Student: A glutamate juts from a helix in the middle of the site on our target, a MoaD/ThiS family protein from an Actinomycetes bacterium.

The target sequence is: MRILLFASLREIAGTDALESSAVSVGDLIEELTARLGPEFARILRAGAIVVNGSTAGPDQALSPDDEVGLLPPVSGGAGMRPSPRALFPHDASRKE

The starting nanobody is: QVQLVETGGGLVQAGGSLRLSCAASGNISSAYHMGWYRQAPGKQRELVAAILSRGRTIYADSVQGRFTISRDNAKNAVYLQMNSLTPEDTAVYFCNAAYDDPDDPGGVIDYWGQGTQVTVSS

Structure prediction before any mutation:
Amino acid sequence: MRILLFASLREIAGTDALESSAVSVGDLIEELTARLGPEFARILRAGAIVVNGSTAGPDQALSPDDEVGLLPPVSGGAGMRPSPRALFPHDASRKE
Amino acid sequence: QVQLVETGGGLVQAGGSLRLSCAASGNISSAYHMGWYRQAPGKQRELVAAILSRGRTIYADSVQGRFTISRDNAKNAVYLQMNSLTPEDTAVYFCNAAYDDPDDPGGVIDYWGQGTQVTVSS
Repeated sequence: MRILLFASLREIAGTDALESSAVSVGDLIEELTARLGPEFARILRAGAIVVNGSTAGPDQALSPDDEVGLLPPVSGGAGMRPSPRALFPHDASRKE
Repeated sequence: QVQLVETGGGLVQAGGSLRLSCAASGNISSAYHMGWYRQAPGKQRELVAAILSRGRTIYADSVQGRFTISRDNAKNAVYLQMNSLTPEDTAVYFCNAAYDDPDDPGGVIDYWGQGTQVTVSS
């Protein structure tokens, strides 16, 4: 299937599209981490993955006919933003 | 902490074969992915092959059909079988294991071996 890249993800990858045979969104994230490295992976995991126009989670199955888009996180700029403590909302007891 | 040690590199004639081995000091079954990367002099490090957490393998186009990655969880090891070698395969080959960083959401922790030299003569 074809994977469309936007904004900073496009810049890091050096292309606007990739090909993949991933079987799920989680499998795709793992593949792209190996192919494109940790900077790409961090931005990807902070953003959104869209499958056929809808945001998808890691368990979403993928098929060869799916249209997949990789969107980096939306930045609010220098204005008022959520608390800096939101940058560390990690809870080991919580299921993703 | 995971330590990775590569073995199996050396000098080989074009058309020949080598098998690289990567022994890990830590549990690799929980790794996000494991892979082999290579770096030739004056070039950037590139992915050669990776095996993902659920067993899917990926290969660089330049090695597809010639190289095979495999994993042995009982021996805590990853292998790269390299066939039909050409001088363009000459590089230092690095084993990698990547894990989710529990202290940095969205982050990945990479462990790298020291590398093993593969030299393919014409």

How does the binder meet that glutamate?

Tutor: That is target E30, numbering each chain sequentially rather than by an antibody scheme. Binder S53 hydrogen-bonds to it, with binder Y32 and L52 resting alongside. All structures and binding outcomes here are computed predictions, not measurements.

Student: Binder Y32, in CDR1, lies against target E30. What does Y32Q do?

Tutor: Computed binding goes up, and the substitution is kept. Glutamine touches target T33 as well as E30, so a slimmer, flexible side chain may fit this helix better.

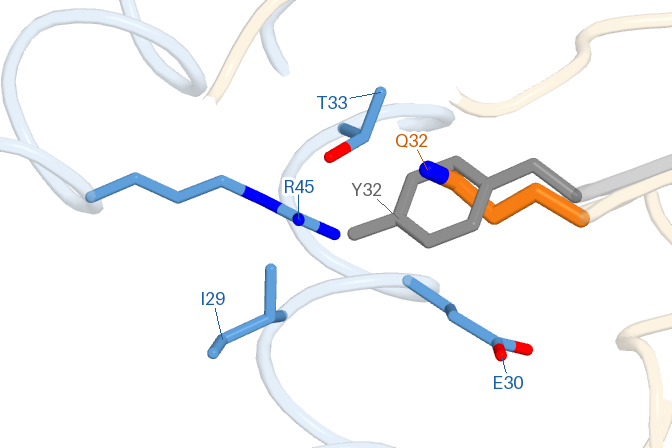
Y32Q beside target I29, E30, T33 and R45, with the old side chain gray, the new one orange and target residues blue. Each close-up shows one of several predicted models, with close polar atoms joined by dashes; some don't hold up in repeat predictions, and the text doesn't count them.

Student: In CDR3, binder V108 rests on target T33. What about V108P?

Tutor: It is predicted to be damaging, so valine stays. Proline only grazes target T33 and R45, and binder Q32 loses T33 too. The ring probably cannot reproduce valine's fit.

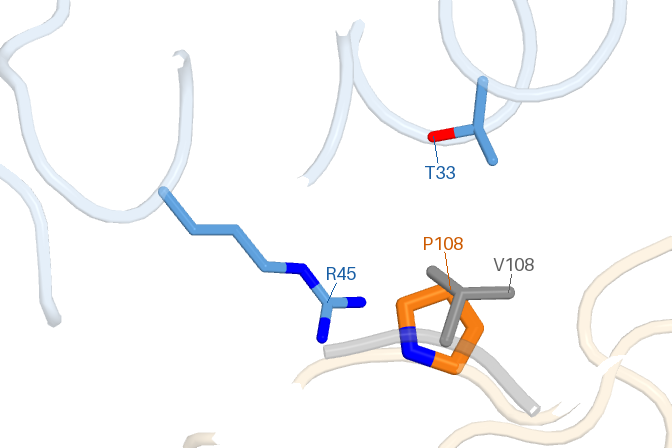
V108P near target T33 and R45, with the old binder laid onto the new pose.

Student: Binder G106, also in CDR3, just brushes target A41, R42 and R45. How does G106L fare?

Tutor: It is predicted to be advantageous and joins Y32Q in the best design so far. Leucine lies against target R42, R45 and A46, and the backbone of binder G107 gains a hydrogen bond to R45. A side chain here probably fills space that glycine leaves empty.

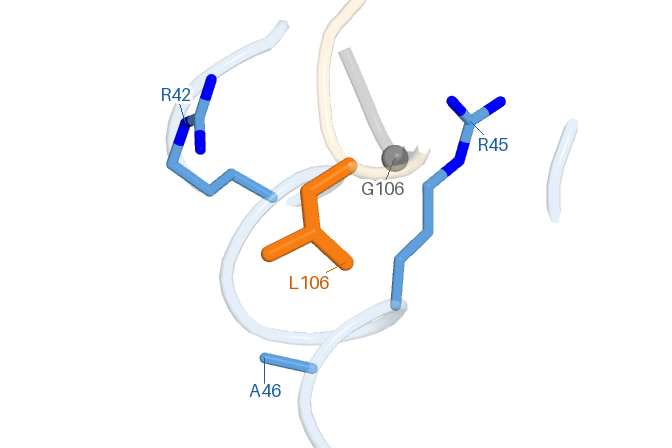
G106L with target R42, R45 and A46.

Student: In CDR2, binder L52 sits against target E30 and E31. What happens with L52R?

Tutor: Computed binding falls sharply, and no reliable pose emerges. Although arginine complements the glutamates' charge, leucine may be covering their carbon stems, a job ill suited to a long, charged side chain.

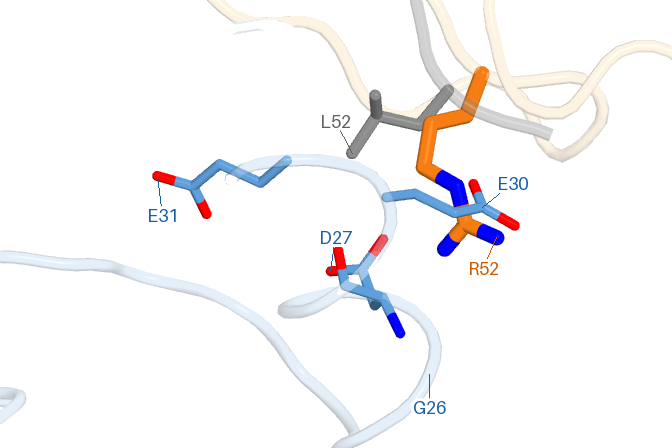
L52R laid onto the earlier design's pose, near target G26, D27, E30 and E31.

Student: Binder I58, in the same loop, contacts target E31 and R35. And I58K?

Tutor: This is predicted to be severely damaging, again without a trustworthy pose. Lysine might sacrifice branched, nonpolar packing while bringing positive charge near target R35. The binder keeps both L52 and I58.

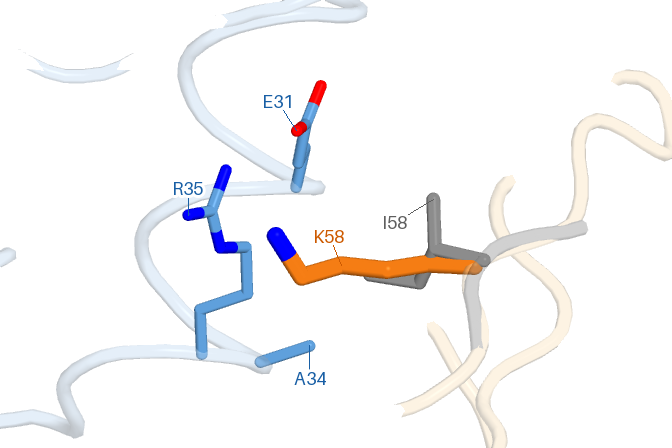
I58K laid onto the earlier design's pose, near target E31, A34 and R35.

Student: Binder G107 has that backbone hydrogen bond to target R45. What does G107L give?

Tutor: Computed binding hardly moves, so glycine stays. Leucine meets target R42, and the backbone of binder P105 takes over the bond to R45. However, binder D104 loses its salt bridge to R42, and binder L106 its contact there. Gains and losses seem to cancel.

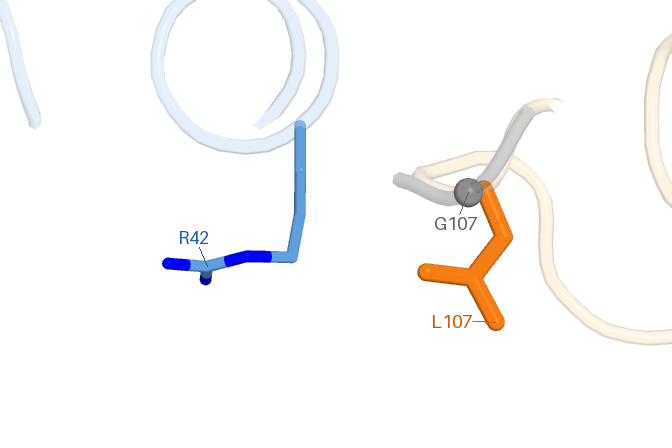
G107L beside target R42, with the old binder laid onto the new pose.

Student: Binder Q32 touches target E30 and T33. How about Q32R?

Tutor: It is predicted to be tolerated, without gain, and is not kept. Arginine forms a salt bridge with target E30, but gives up T33 and approaches the like charge of target R45, which may offset the attraction.

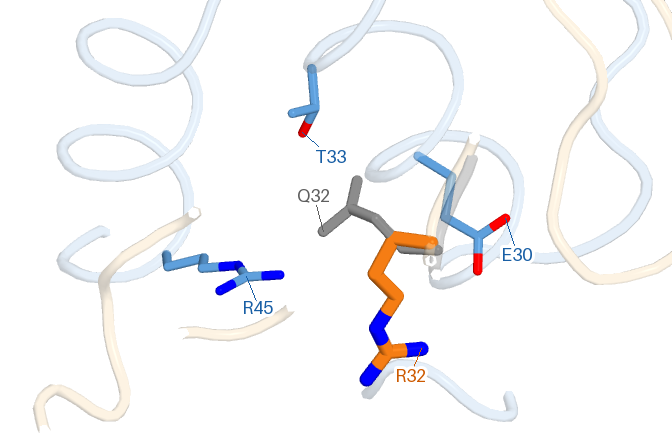
Q32R with target E30, T33 and R45.

Student: Back at binder V108, on target T33, what does V108W do?

Tutor: Computed binding goes down, and valine remains. Tryptophan retains target T33 and adds P38 and R45, so the contacts do not explain the loss. Taken with proline, it suggests the loop prefers valine's compact, branched shape.

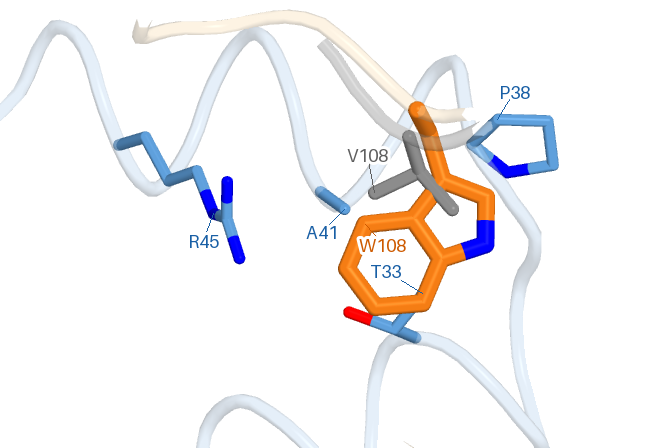
V108W with target T33, P38, A41 and R45.

Student: Binder L106 lies across target R42, R45 and A46. What follows from L106R?

Tutor: Predicted binding stays about level, so leucine is retained. The pose shifts, yet arginine touches the same residues. Its carbon stem may stand in for leucine despite the positive charges nearby.

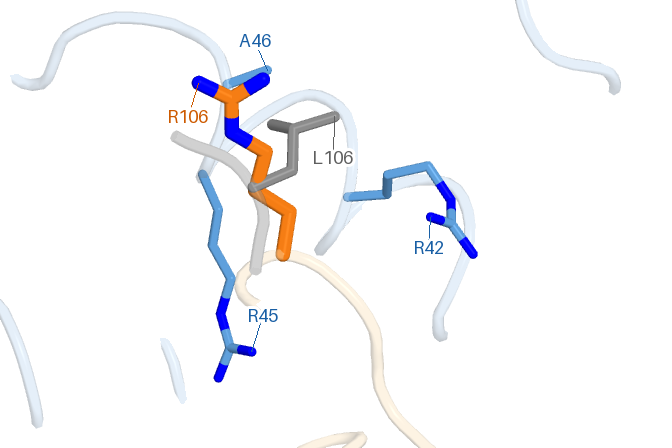
L106R with target R42, R45 and A46.

Student: What about L52M, where the binder's leucine meets target E30 and E31?

Tutor: The substitution is predicted to be tolerated, though it is not adopted. Methionine keeps both contacts, and binder R56 now also rests against target S21. A nonpolar side chain of similar size seems able to do leucine's job.

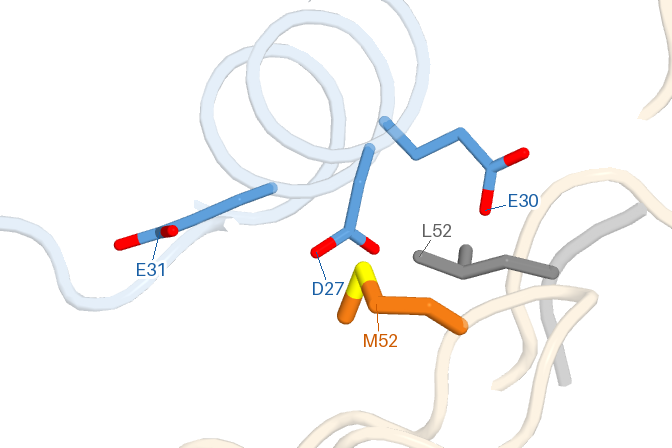
L52M with target D27, E30 and E31.

Student: Q32Y returns the binder's glutamine, on target E30 and T33, to tyrosine, now with L106 present. What happens?

Tutor: Computed binding drops steeply, so glutamine stays. The pose shifts and tyrosine finds no stable contact. Binder H33 trades target A34 for E30, and the backbone of binder D101 bonds to target R45. Binder D104 loses its salt bridge to target R42, and binder L106 comes off R45. The ring may disturb how the whole binder sits.

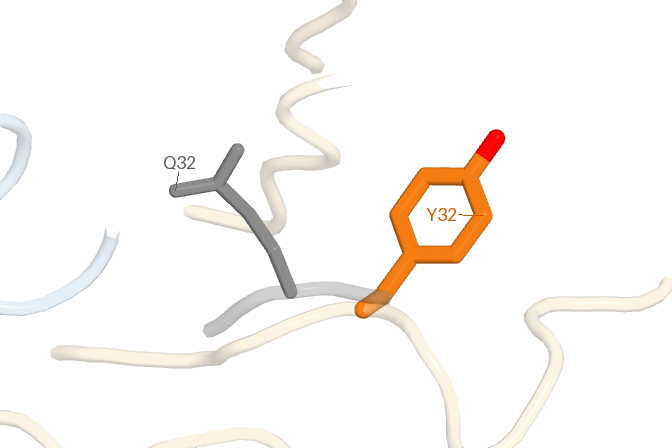
Q32Y, with the old binder laid onto the new pose and no target residue close enough to draw.

Student: And L52Y, at the binder leucine covering target E30 and E31?

Tutor: That variant is predicted to be very damaging and is dropped. Tyrosine still touches both glutamates, but binder I58 loses target E31 and R35, and binder framework residue L47 also loses R35. The bulky ring probably props its neighbors away from the helix.

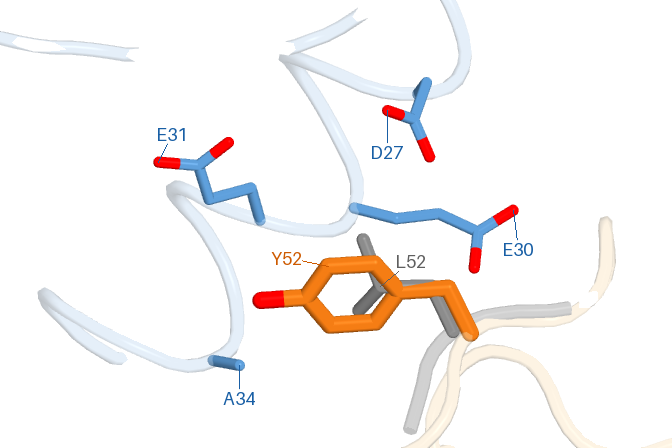
L52Y with target D27, E30, E31 and A34.

Student: Binder D100, in CDR3, forms a salt bridge with target R45. What does D100W do?

Tutor: Computed binding is essentially unchanged, and aspartate stays. Tryptophan lies against target I29 and R45, while the backbone bond to R45 passes from binder G107 to P105. The new packing may repay the lost salt bridge.

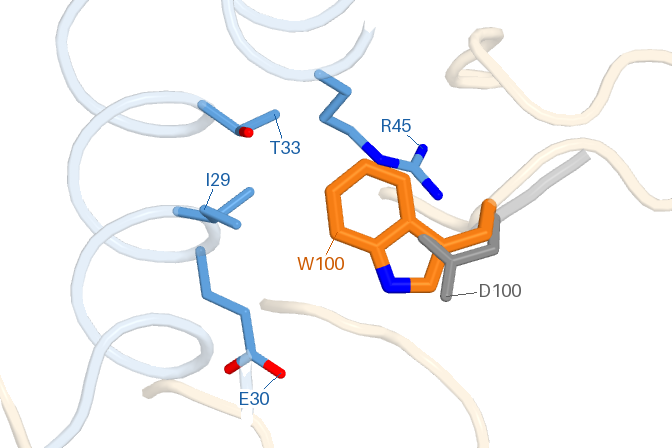
D100W with target I29, E30, T33 and R45.

Student: How does L106S compare, given the binder leucine's contacts with target R42, R45 and A46?

Tutor: It is predicted to be tolerated, with no advantage, so leucine remains. Serine keeps target R42 and R45 but not A46. Since leucine, arginine and serine fare alike, having a side chain, or a backbone less flexible than glycine's, may matter more than the particular chemistry.

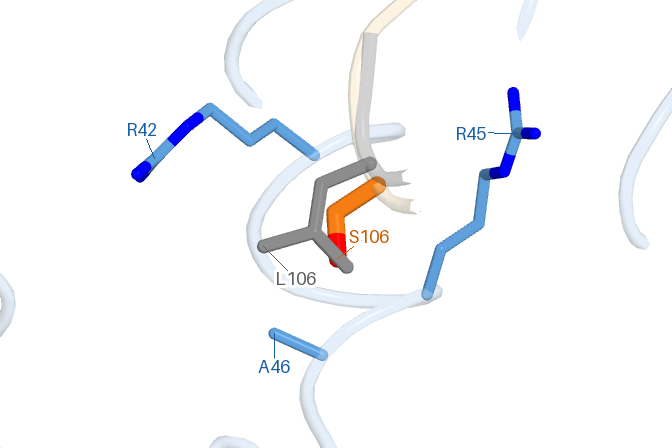
L106S with target R42, R45 and A46.

Student: What about L52N, again at the binder leucine on target E30 and E31?

Tutor: There is a large fall in computed binding, so the variant is discarded. No dependable pose is found. Asparagine is close to leucine in size but polar, which suggests this position needs nonpolar character as well as moderate bulk.

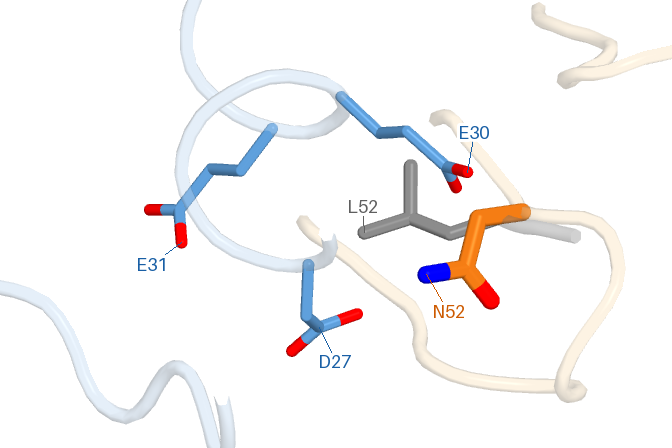
L52N laid onto the earlier design's pose, near target D27, E30 and E31.

Student: Binder R56, in CDR2, hydrogen-bonds to target S21, touches A22 and forms salt bridges with D27 and E31. What does R56K do?

Tutor: It is predicted to be damaging, and arginine stays. Lysine only skims target S21 and D27. The pose shifts: binder I58 loses target R35, binder L52 meets target D27, and the binder's own R45 and W112 reach target F88. Charge alone seems insufficient, probably because arginine's broad tip can engage several partners at once.

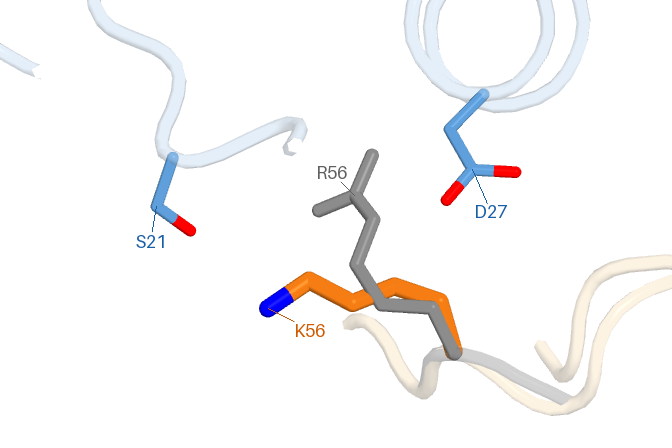
R56K near target S21 and D27, with the old binder laid onto the new pose.

Student: Which design is best overall?

Tutor: The one carrying Y32Q and G106L. Its computed binding is far better than the starting nanobody's, and its interface is predicted with confidence.

Its sequence is: QVQLVETGGGLVQAGGSLRLSCAASGNISSAQHMGWYRQAPGKQRELVAAILSRGRTIYADSVQGRFTISRDNAKNAVYLQMNSLTPEDTAVYFCNAAYDDPDDPLGVIDYWGQGTQVTVSS

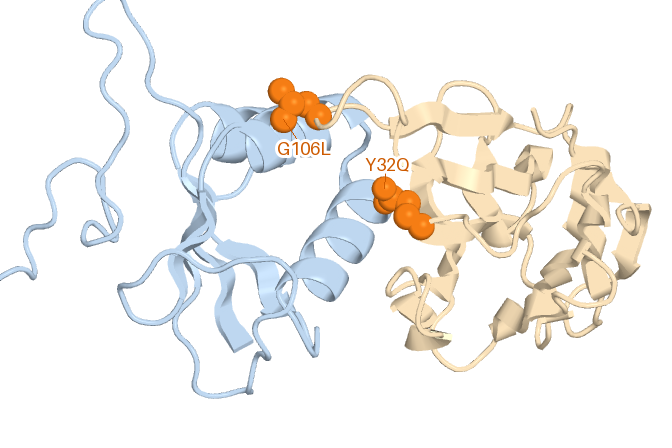
The final complex, with the target pale blue, the binder pale orange and the side chains from Y32Q and G106L as orange spheres.

Student: So what does this target want from a binder?

Tutor: Along the target's acidic helix, the predictions favor a medium-sized nonpolar residue at binder position 52, leucine or methionine, with isoleucine at 58 and arginine at 56 to bridge target D27 and E31. They favor glutamine or arginine at binder position 32, beside target E30, and compact valine at 108, against target T33. Binder H33, Y37, L47 and S53 also contact this helix, though no variant tests them.

Around target R42 and R45, the predictions are more permissive. Binder position 106 does better with leucine than glycine, and serine or arginine serves about as well. Position 100 accepts aspartate or tryptophan, and 107 glycine or leucine.

On the binder, they argue most strongly against arginine, asparagine or tyrosine at 52, lysine at 58 and tyrosine at 32, and also against lysine at 56 and proline or tryptophan at 108. Even beside acidic target residues, they favor preserving snug nonpolar contacts over replacing them with positive charge.